Mutational analysis of a minibinder against 5-formyltetrahydrofolate cyclo-ligase

Target, from Saliterribacillus persicus: MINYLRHNQAALKKREQDIYQHLFQSTIWKNARTIGVTLSMPHEINTYPIIEQAWQEGKYIAVPKTFPETHQLKFYRLQNFNDLRRGFKNIYEPICTDSKIISSNIMDMIIVPGLVYDYSGYRIGYGGGFFDRYLADYTNIKVAILYQAQLKPAIPRDSFDIPVDILITEKKYCCVKKVNDD

Starting binder, 92 residues: HFSKKEEKEVYKEFKKLKKYYNKVFDLVKESFSFTPKDQEDLLKYIKDVYKLFEKEAEKLKKNKKFSGMFQRKAKKLKIVYEFMIEVFKELN

This is the structural model for those sequences.
């Protein structure tokens, strides 16, 4: 638990470091002022170094909290890790006040979590559809970070699924190609 | 080929299986703290659930729309199953 709060630059995997480098060198990262990002779970690519880098560069961070009863996500400004509390089963969540809510149009990019992605930017997430529901009205850049091994040729799609725009692995930065659409 | 009554029963069955589908993802979120025994149990559960979706898809093979509904969920769970095997291998 302490390791997540300390932001360990000697992260255990070279692959994570390569992912961070691809993200931080990208034009979308350089131009973003406000970034939506989840607080990573232990089996996910660690997002805490991304959050720290954003603060070091003077960027703002918003983190989501789920509201299962209404099937909503809301993003809350996070100014430092002392604004977190240990929630159910040691999953950290933001301290949520209405004054910290960040509307979707303010986030220049959202880093979207998922278990598996395809080359068209579709994902298998955590089953609740919270991000797909949130992203339906989101008009800015959707980014996925993932290990190459999480990338599959194709996954089944439902009509409500919203693809991400950019896939970043340890091996590459890839803009998802859009065909005949805007 | 399907009557209104038959369609209602298909959606009722899909709703029942969808509860098991959603439970998979609740368990995946908690799986980072699982013992090897609990990991094995989760993998078995994921497999059992996608087999249920496959069984329903086969029953409905003459109606491509309804069969596809179940088959897409089965295929998603197969992908999750194979991915979680990889995750647990790395954790252990």
């Amino acid at each position: 638990m302490i390791n997540y709060l300390r932001h360990n630059q000697a992260a255990l995997k070279k692959r994570e470091q390569d992912i961070y480098q691809h993200l931080f060198q990208s034009t979308i990262w350089k131009n973003a002022r406000t970034i939506g990002v989840t607080l990573s779970m232990p089996h996910e690519i660690n997002t805490y170094p991304i959050i720290e880098q954003a603060w070091q560069e003077g960027k703002y961070i918003a983190v989501p909290k789920t509201f299962p009863e209404t099937h909503q996500l809301k993003f809350y400004r996070l100014q430092n890790f002392n604004d977190l509390r240990r929630g159910f089963k040691n999953i950290y969540e933001p301290i949520c006040t209405d004054s910290k809510i960040i509307s979707s149009n303010i986030m220049d990019m959202i880093i979207v979590p998922g278990l598996v992605y395809d080359y068209s930017g579709y994902r298998i997430g955590y089953g609740g559809g919270f991000f797909d529901r949130y992203l339906a009205d989101y008009t800015n850049i959707k980014v996925a970070i993932l290990y190459q091994a999480q990338l599959k040729p194709a996954i089944p799609r439902d009509s409500f699924d919203i693809p991400v725009d950019i896939l970043i692995t340890e091996k590459k930065y890839c803009c998802v190609k859009k065909v005949n659409d805007d | 080929h399907f009557s209104k009554k038959e369609e209602k029963e298909v959606y009722k069955e899909f709703k029942k299986l969808k509860k098991y589908y959603n439970k998979v993802f609740d368990l995946v979120k908690e799986s980072f703290s699982f013992t090897p025994k609990d990991q094995e149990d989760l993998l078995k559960y994921i497999k059992d659930v996608y087999k249920l979706f496959e069984k329903e898809a086969e029953k409905l093979k003459k109606n491509k729309k309804f069969s596809g509904m179940f088959q897409r969920k089965a295929k998603k769970l197969k992908i999750v199953y194979e991915f979680m095997i990889e995750v647990f291998k790395e954790l252990n």

The site comprised a hydrophobic patch on the target (L115, V116, I124), the adjoining Y126 loop, and a loop bearing P156 and the acidic D158 and D161. The binder met it with helices 1 and 3. All structures and binding effects were computed, not measured. The starting binder was the first running best.

(1) The interaction made by the F25Y/F32L/F83D variant was predicted to be far weaker than that of the running best. The variant could not be placed reliably. Binder F25 had rested on target L115, I124, Y126 and G127, binder F32 on target P42, and binder F83 on target L115, V116 and Q150. Polar groups at 25 and 83 may have been costly to bury.

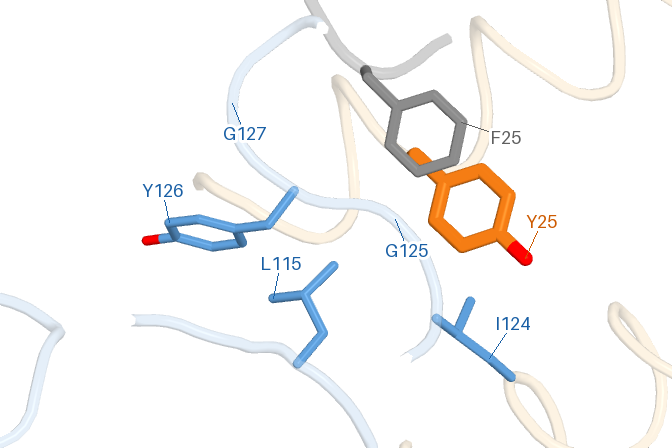
F25Y near target L115, I124 and Y126, with the old side chain gray, the new one orange and target residues blue. Only one of the repeated predictions is pictured each time, with dashes for its possible hydrogen bonds; only those that persist from model to model count as bonds in the text.

(2) K73Q/E86D/E90A, all in helix 3, was expected to leave affinity intact. Position 73 exchanged a salt bridge to target D158 for a hydrogen bond, and 86 lost its marginal contact with target K152. Binder A90 gave up bridges to target K13 and R15 but made a backbone hydrogen bond with target Y4. These charge pairs appeared replaceable.

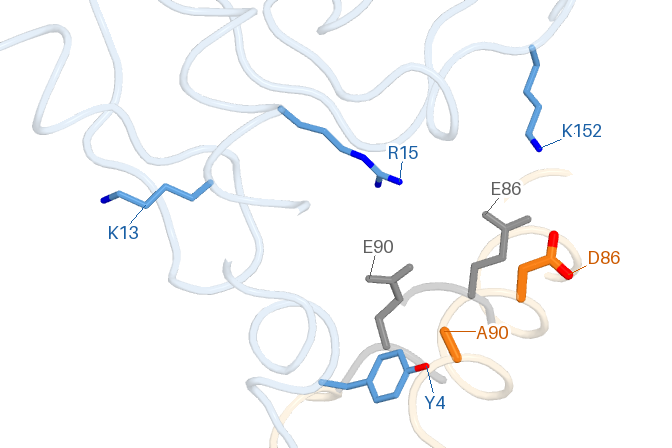
E90A and E86D with target Y4, K13, R15 and K152.

(3) For F32V/F83Y/E86Y, the predicted binding outlook was positive, and the variant became the running best. Binder V32 still touched target P42, while binder Y83 kept target V116 and Q150 but left L115. Position 86, previously only grazing target K152, now hydrogen-bonded to target R15 and lay against A149. This added contact was a plausible, though not isolated, source of the gain.

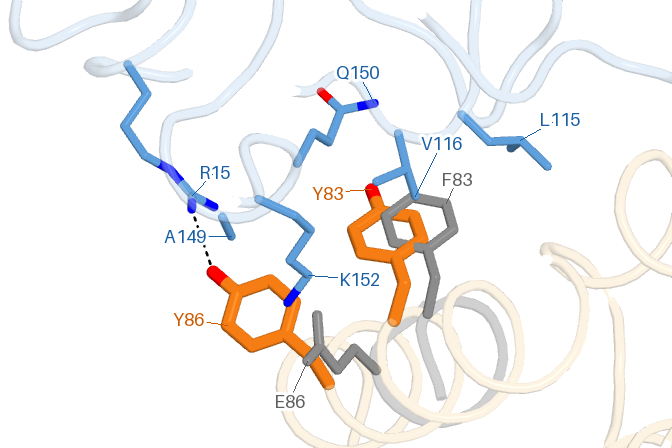
F83Y and E86Y with target R15, V116, A149 and Q150.

(4) Per the model, binding after F25Y/K76F/Y83H moved sharply downward. No dependable pose emerged. Binder K76 had lain along target I124 and P156 while pairing with D158 and D161, and phenylalanine could not supply that charge. Both aromatic contacts with the hydrophobic patch also changed, obscuring the cause.

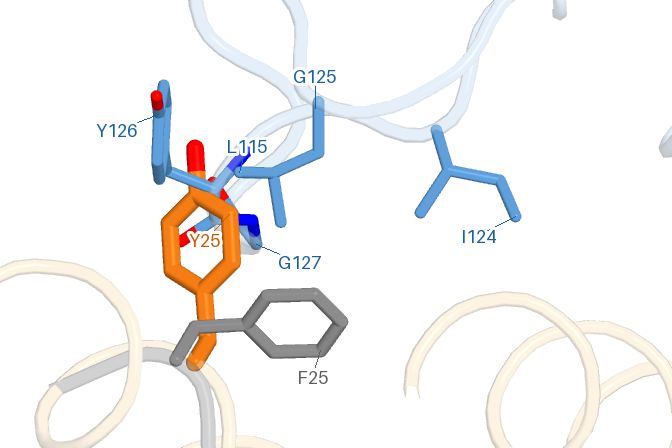
F25Y laid onto the earlier design's pose, with target L115, I124 and Y126.

(5) The Y11F/D48N/K73Q variant was predicted to keep the strength of the running best. Positions 11 and 48, in helices 1 and 2, made no lasting target contact before or after. Binder Q73 hydrogen-bonded to target D158, which the lysine had only brushed in this design.

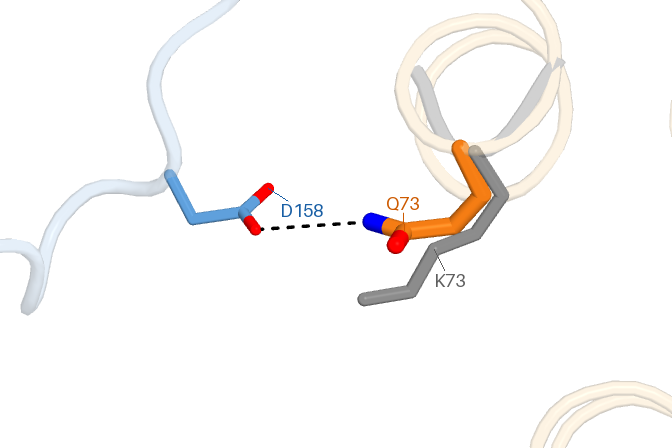
K73Q with target D158.

(6) F25Y/E30R/E90K was expected to lower affinity. Binder Y25 retained most of the phenylalanine's contacts, shifting from target G125 to G127. The charge reversals replaced salt bridges to target K89 and R15 with like-charge neighbors. Repulsion may have contributed, despite a new backbone hydrogen bond between binder K90 and target Y4.

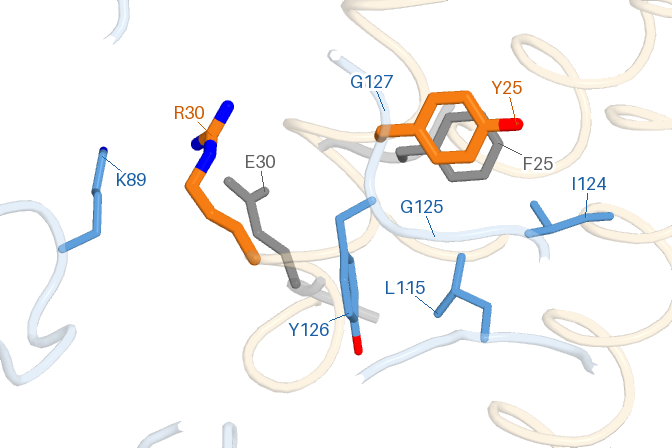
F25Y and E30R with target K89, L115, I124 and Y126.

(7) With F25N/R72M/K75D, the modelled binding outlook was strongly negative. The small, polar binder N25 reached only target Y126, and binder V80 lost target I124. Binder M72 lay along target P156 to D158 without the former salt bridge, and binder D75 scarcely reached P156. Less hydrophobic surface appeared to be covered.

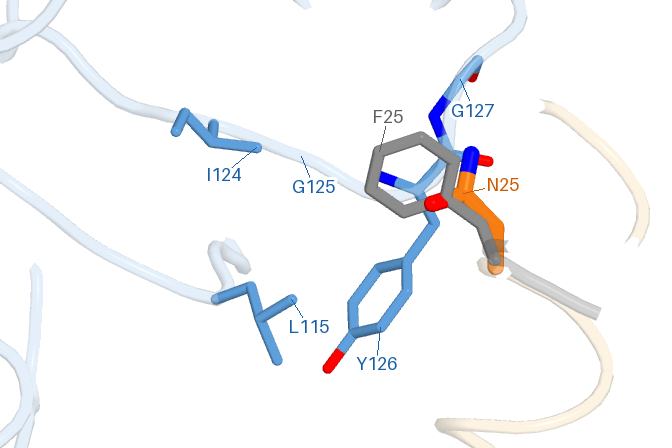
F25N with target L115, I124 and Y126.

(8) Predicted binding after F25Y/E30G/Y83F moved downward. Binder F83 regained target L115, and binder Y25 again stayed on the patch. Glycine at 30 removed the bridge to target K89 and may have loosened helix 1. The hydroxyl at 25 was also suspect, although the contacts showed no specific penalty.

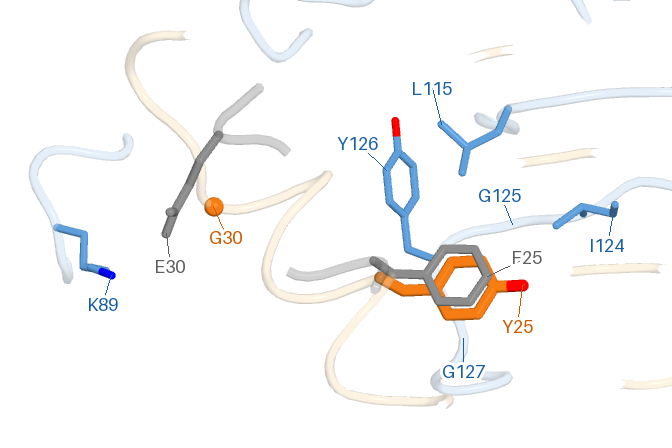
F25Y and E30G with target K89, L115, I124 and Y126.

(9) The F25W/K29L/V80A variant's interaction lost strength in the prediction. Binder W25 kept target I124 and Y126 but lost L115, suggesting that a larger ring fitted less well. Binder L29 kept target Y126 but not M41, and the shortened side chain at 80 left target I124 and merely grazed L115.

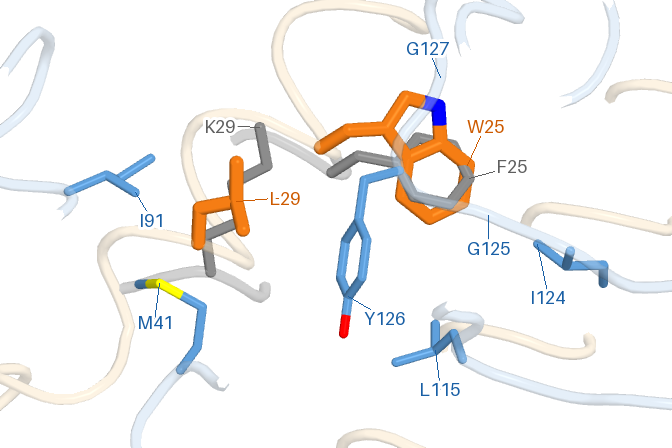
F25W and K29L with target M41, L115, I124 and Y126.

(10) F25V/K75M/I79L was expected to lower affinity greatly. Binder V25 touched only target Y126, so hydrophobicity without reach seemed insufficient. Binder M75 stayed on target P156, while 79 traded target V116 for K152. Elsewhere, binder V28 lost target L115, and binder E30 and K76 lost bridges to target K89 and D161. New bridges from binder D26 and E82 to target K89 and K152 evidently did not compensate.

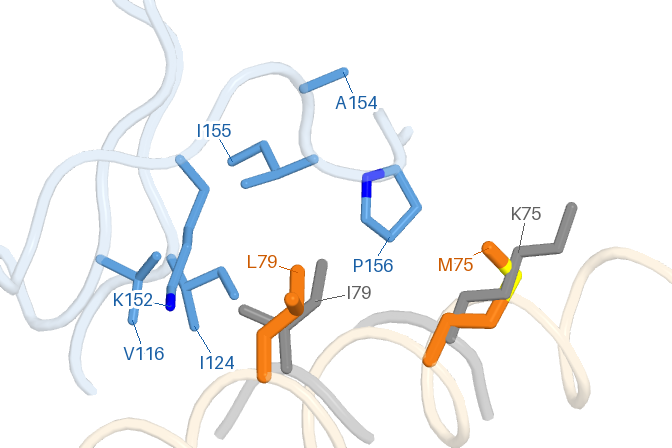
I79L and K75M with target V116, I124, K152, I155 and P156.

(11) For K75E/Y81R/Y86E, the computed binding outlook was neutral. Binder E75 largely withdrew from target P156, and 81 remained off the interface. Binder E86 lost the hydrogen bond to target R15 and only skimmed A149 and K152, while binder R72 gained a hydrogen bond to the target R157 backbone. Either the tyrosine at 86 was dispensable or other changes offset its loss.

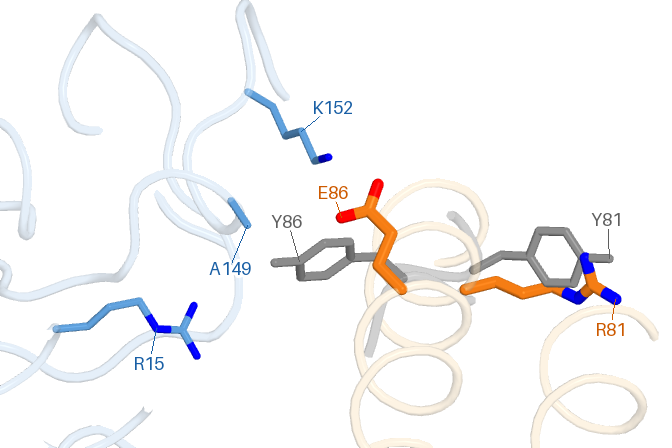
Y86E and Y81R with target R15, A149 and K152.

(12) Per the model, F25Y/R72H/I79V moved binding downward. Binder Y25 and V80 both lost target I124, and the shorter binder V79 lost target I155. Binder H72 replaced the salt bridge to target D158 with a hydrogen bond, and binder K76 lost target D161. Thinner packing around target I124 may have been responsible.

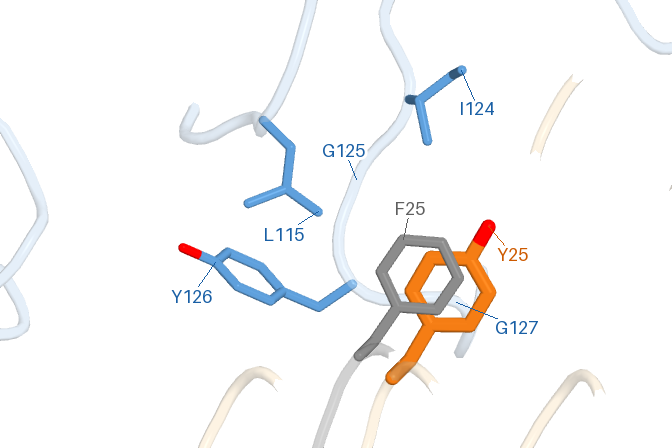
F25Y with target L115, I124 and Y126.

(13) The R72K/K76R/Y83W variant was predicted to bind about as strongly as the running best. Binder K72 and R76 bridged to target D158 and D161, respectively, and hydrogen-bonded to that loop's backbone, although 76 lost D158. Binder W83 added contacts with target L115 and A149. Preserving charge and aromatic character probably explained the tolerance.

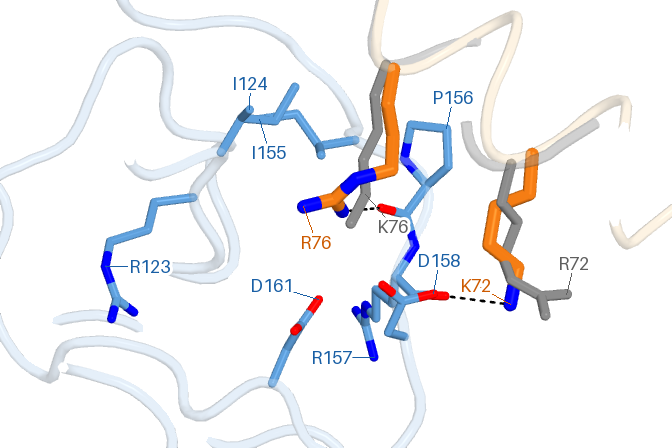
K76R and R72K with target P156, R157, D158 and D161.

(14) F25R/V28E/Y83F was expected to reduce affinity severely. No trustworthy complex was obtained. Binder F25 and V28 had both covered target L115, and placing charges on that nonpolar surface was a likelier cause than restoring the original phenylalanine at 83.

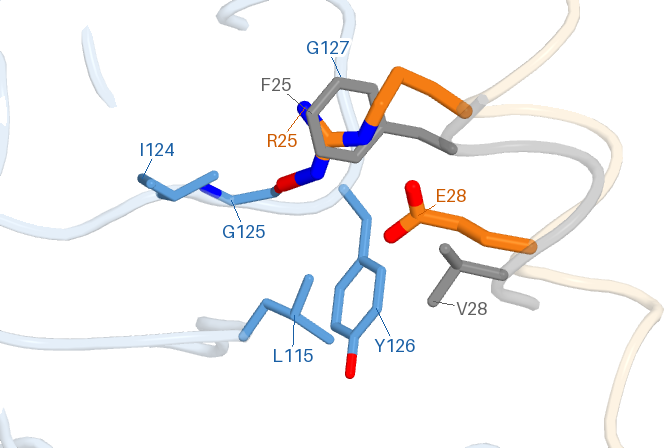
F25R and V28E with target L115, I124 and Y126.

(15) For K75E/Y81R/L91Q, the predicted binding outlook was positive, and the variant became the running best. Binder E75 kept only a faint contact with target P156, and neither 81 nor 91 engaged the target before or after. The contacts did not explain the gain. Variant 11 shared two of these mutations, so retaining binder Y86, adding L91Q, or both may have mattered.

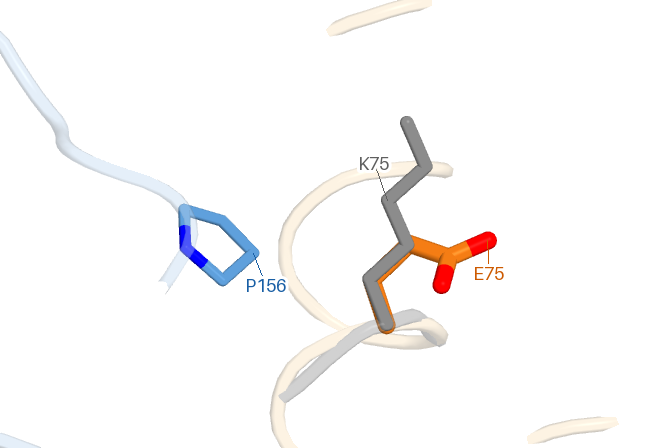
K75E with target P156.

(16) Modelled binding after K18R/K73Q/V87K moved neither up nor down. Binder R18, in helix 1, turned a glancing contact with target G127 into a hydrogen bond to its backbone, and binder Q73 replaced the salt bridge to target D158 with a hydrogen bond. Binder K87 newly brushed target H43, and binder V32 settled against target P42 and H43. These peripheral contacts brought no evident net benefit.

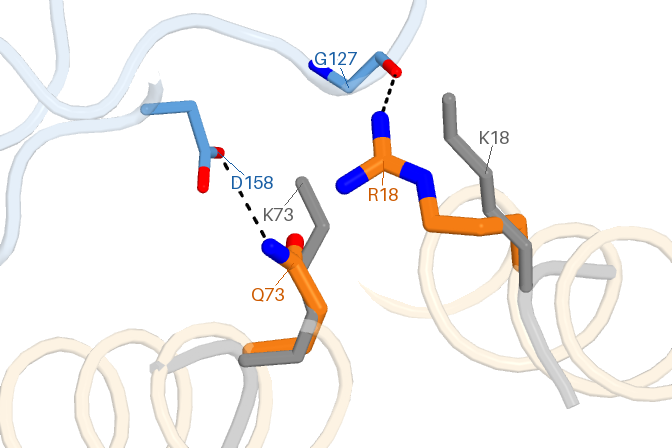
K73Q and K18R with target G127 and D158.

(17) The F2L/K18R/K73Q variant was predicted to match the running best in strength. Position 2, in a loop, stayed clear of the target. Binder Q73 again hydrogen-bonded to target D158, and binder V32 gained target H43. Binder R18 made no persistent contact this time, suggesting that its earlier hydrogen bond was marginal.

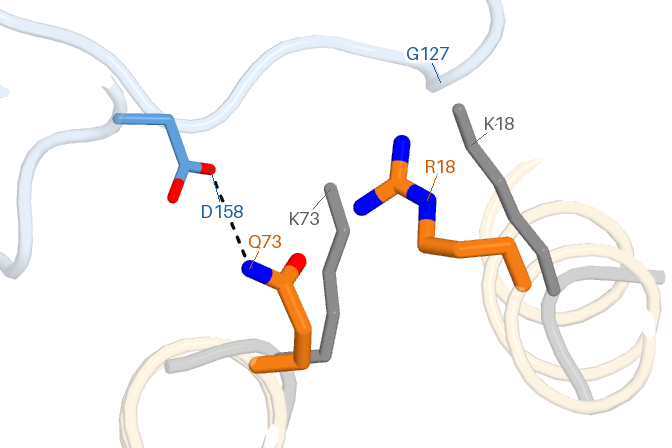
K73Q and K18R with target G127 and D158.

The best design was variant 15, carrying F32V, K75E, Y81R, F83Y, E86Y and L91Q. It had a confidently modelled interface and was predicted to bind far better than the starting binder.

Final binder: HFSKKEEKEVYKEFKKLKKYYNKVFDLVKESVSFTPKDQEDLLKYIKDVYKLFEKEAEKLKKNKKFSGMFQRKAEKLKIVREYMIYVFKEQN

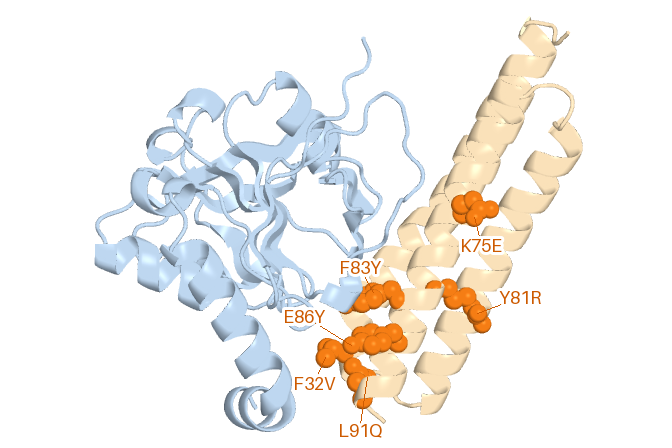
The final complex, with the target pale blue, the binder pale orange and side chains differing from the start as orange spheres.

The predictions favored nonpolar coverage of target L115, V116 and I124 by binder F25, V28, I79 and V80. Every variant that replaced F25 fared worse, although always alongside other mutations, so the individual costs remained uncertain. Position 83 accommodated phenylalanine, tyrosine or tryptophan against target V116 and Q150, and tyrosine at 86 extended the contact to target A149. Long, basic side chains at 72 and 76 suited target P156, D158 and D161, whereas 73 accepted glutamine and 75 needed no positive charge. The predictions argued against small, polar or oversized residues at 25, charges on the hydrophobic patch, shorter side chains at 79 and 80, and basic residues at 30 and 90 facing target K89 and R15.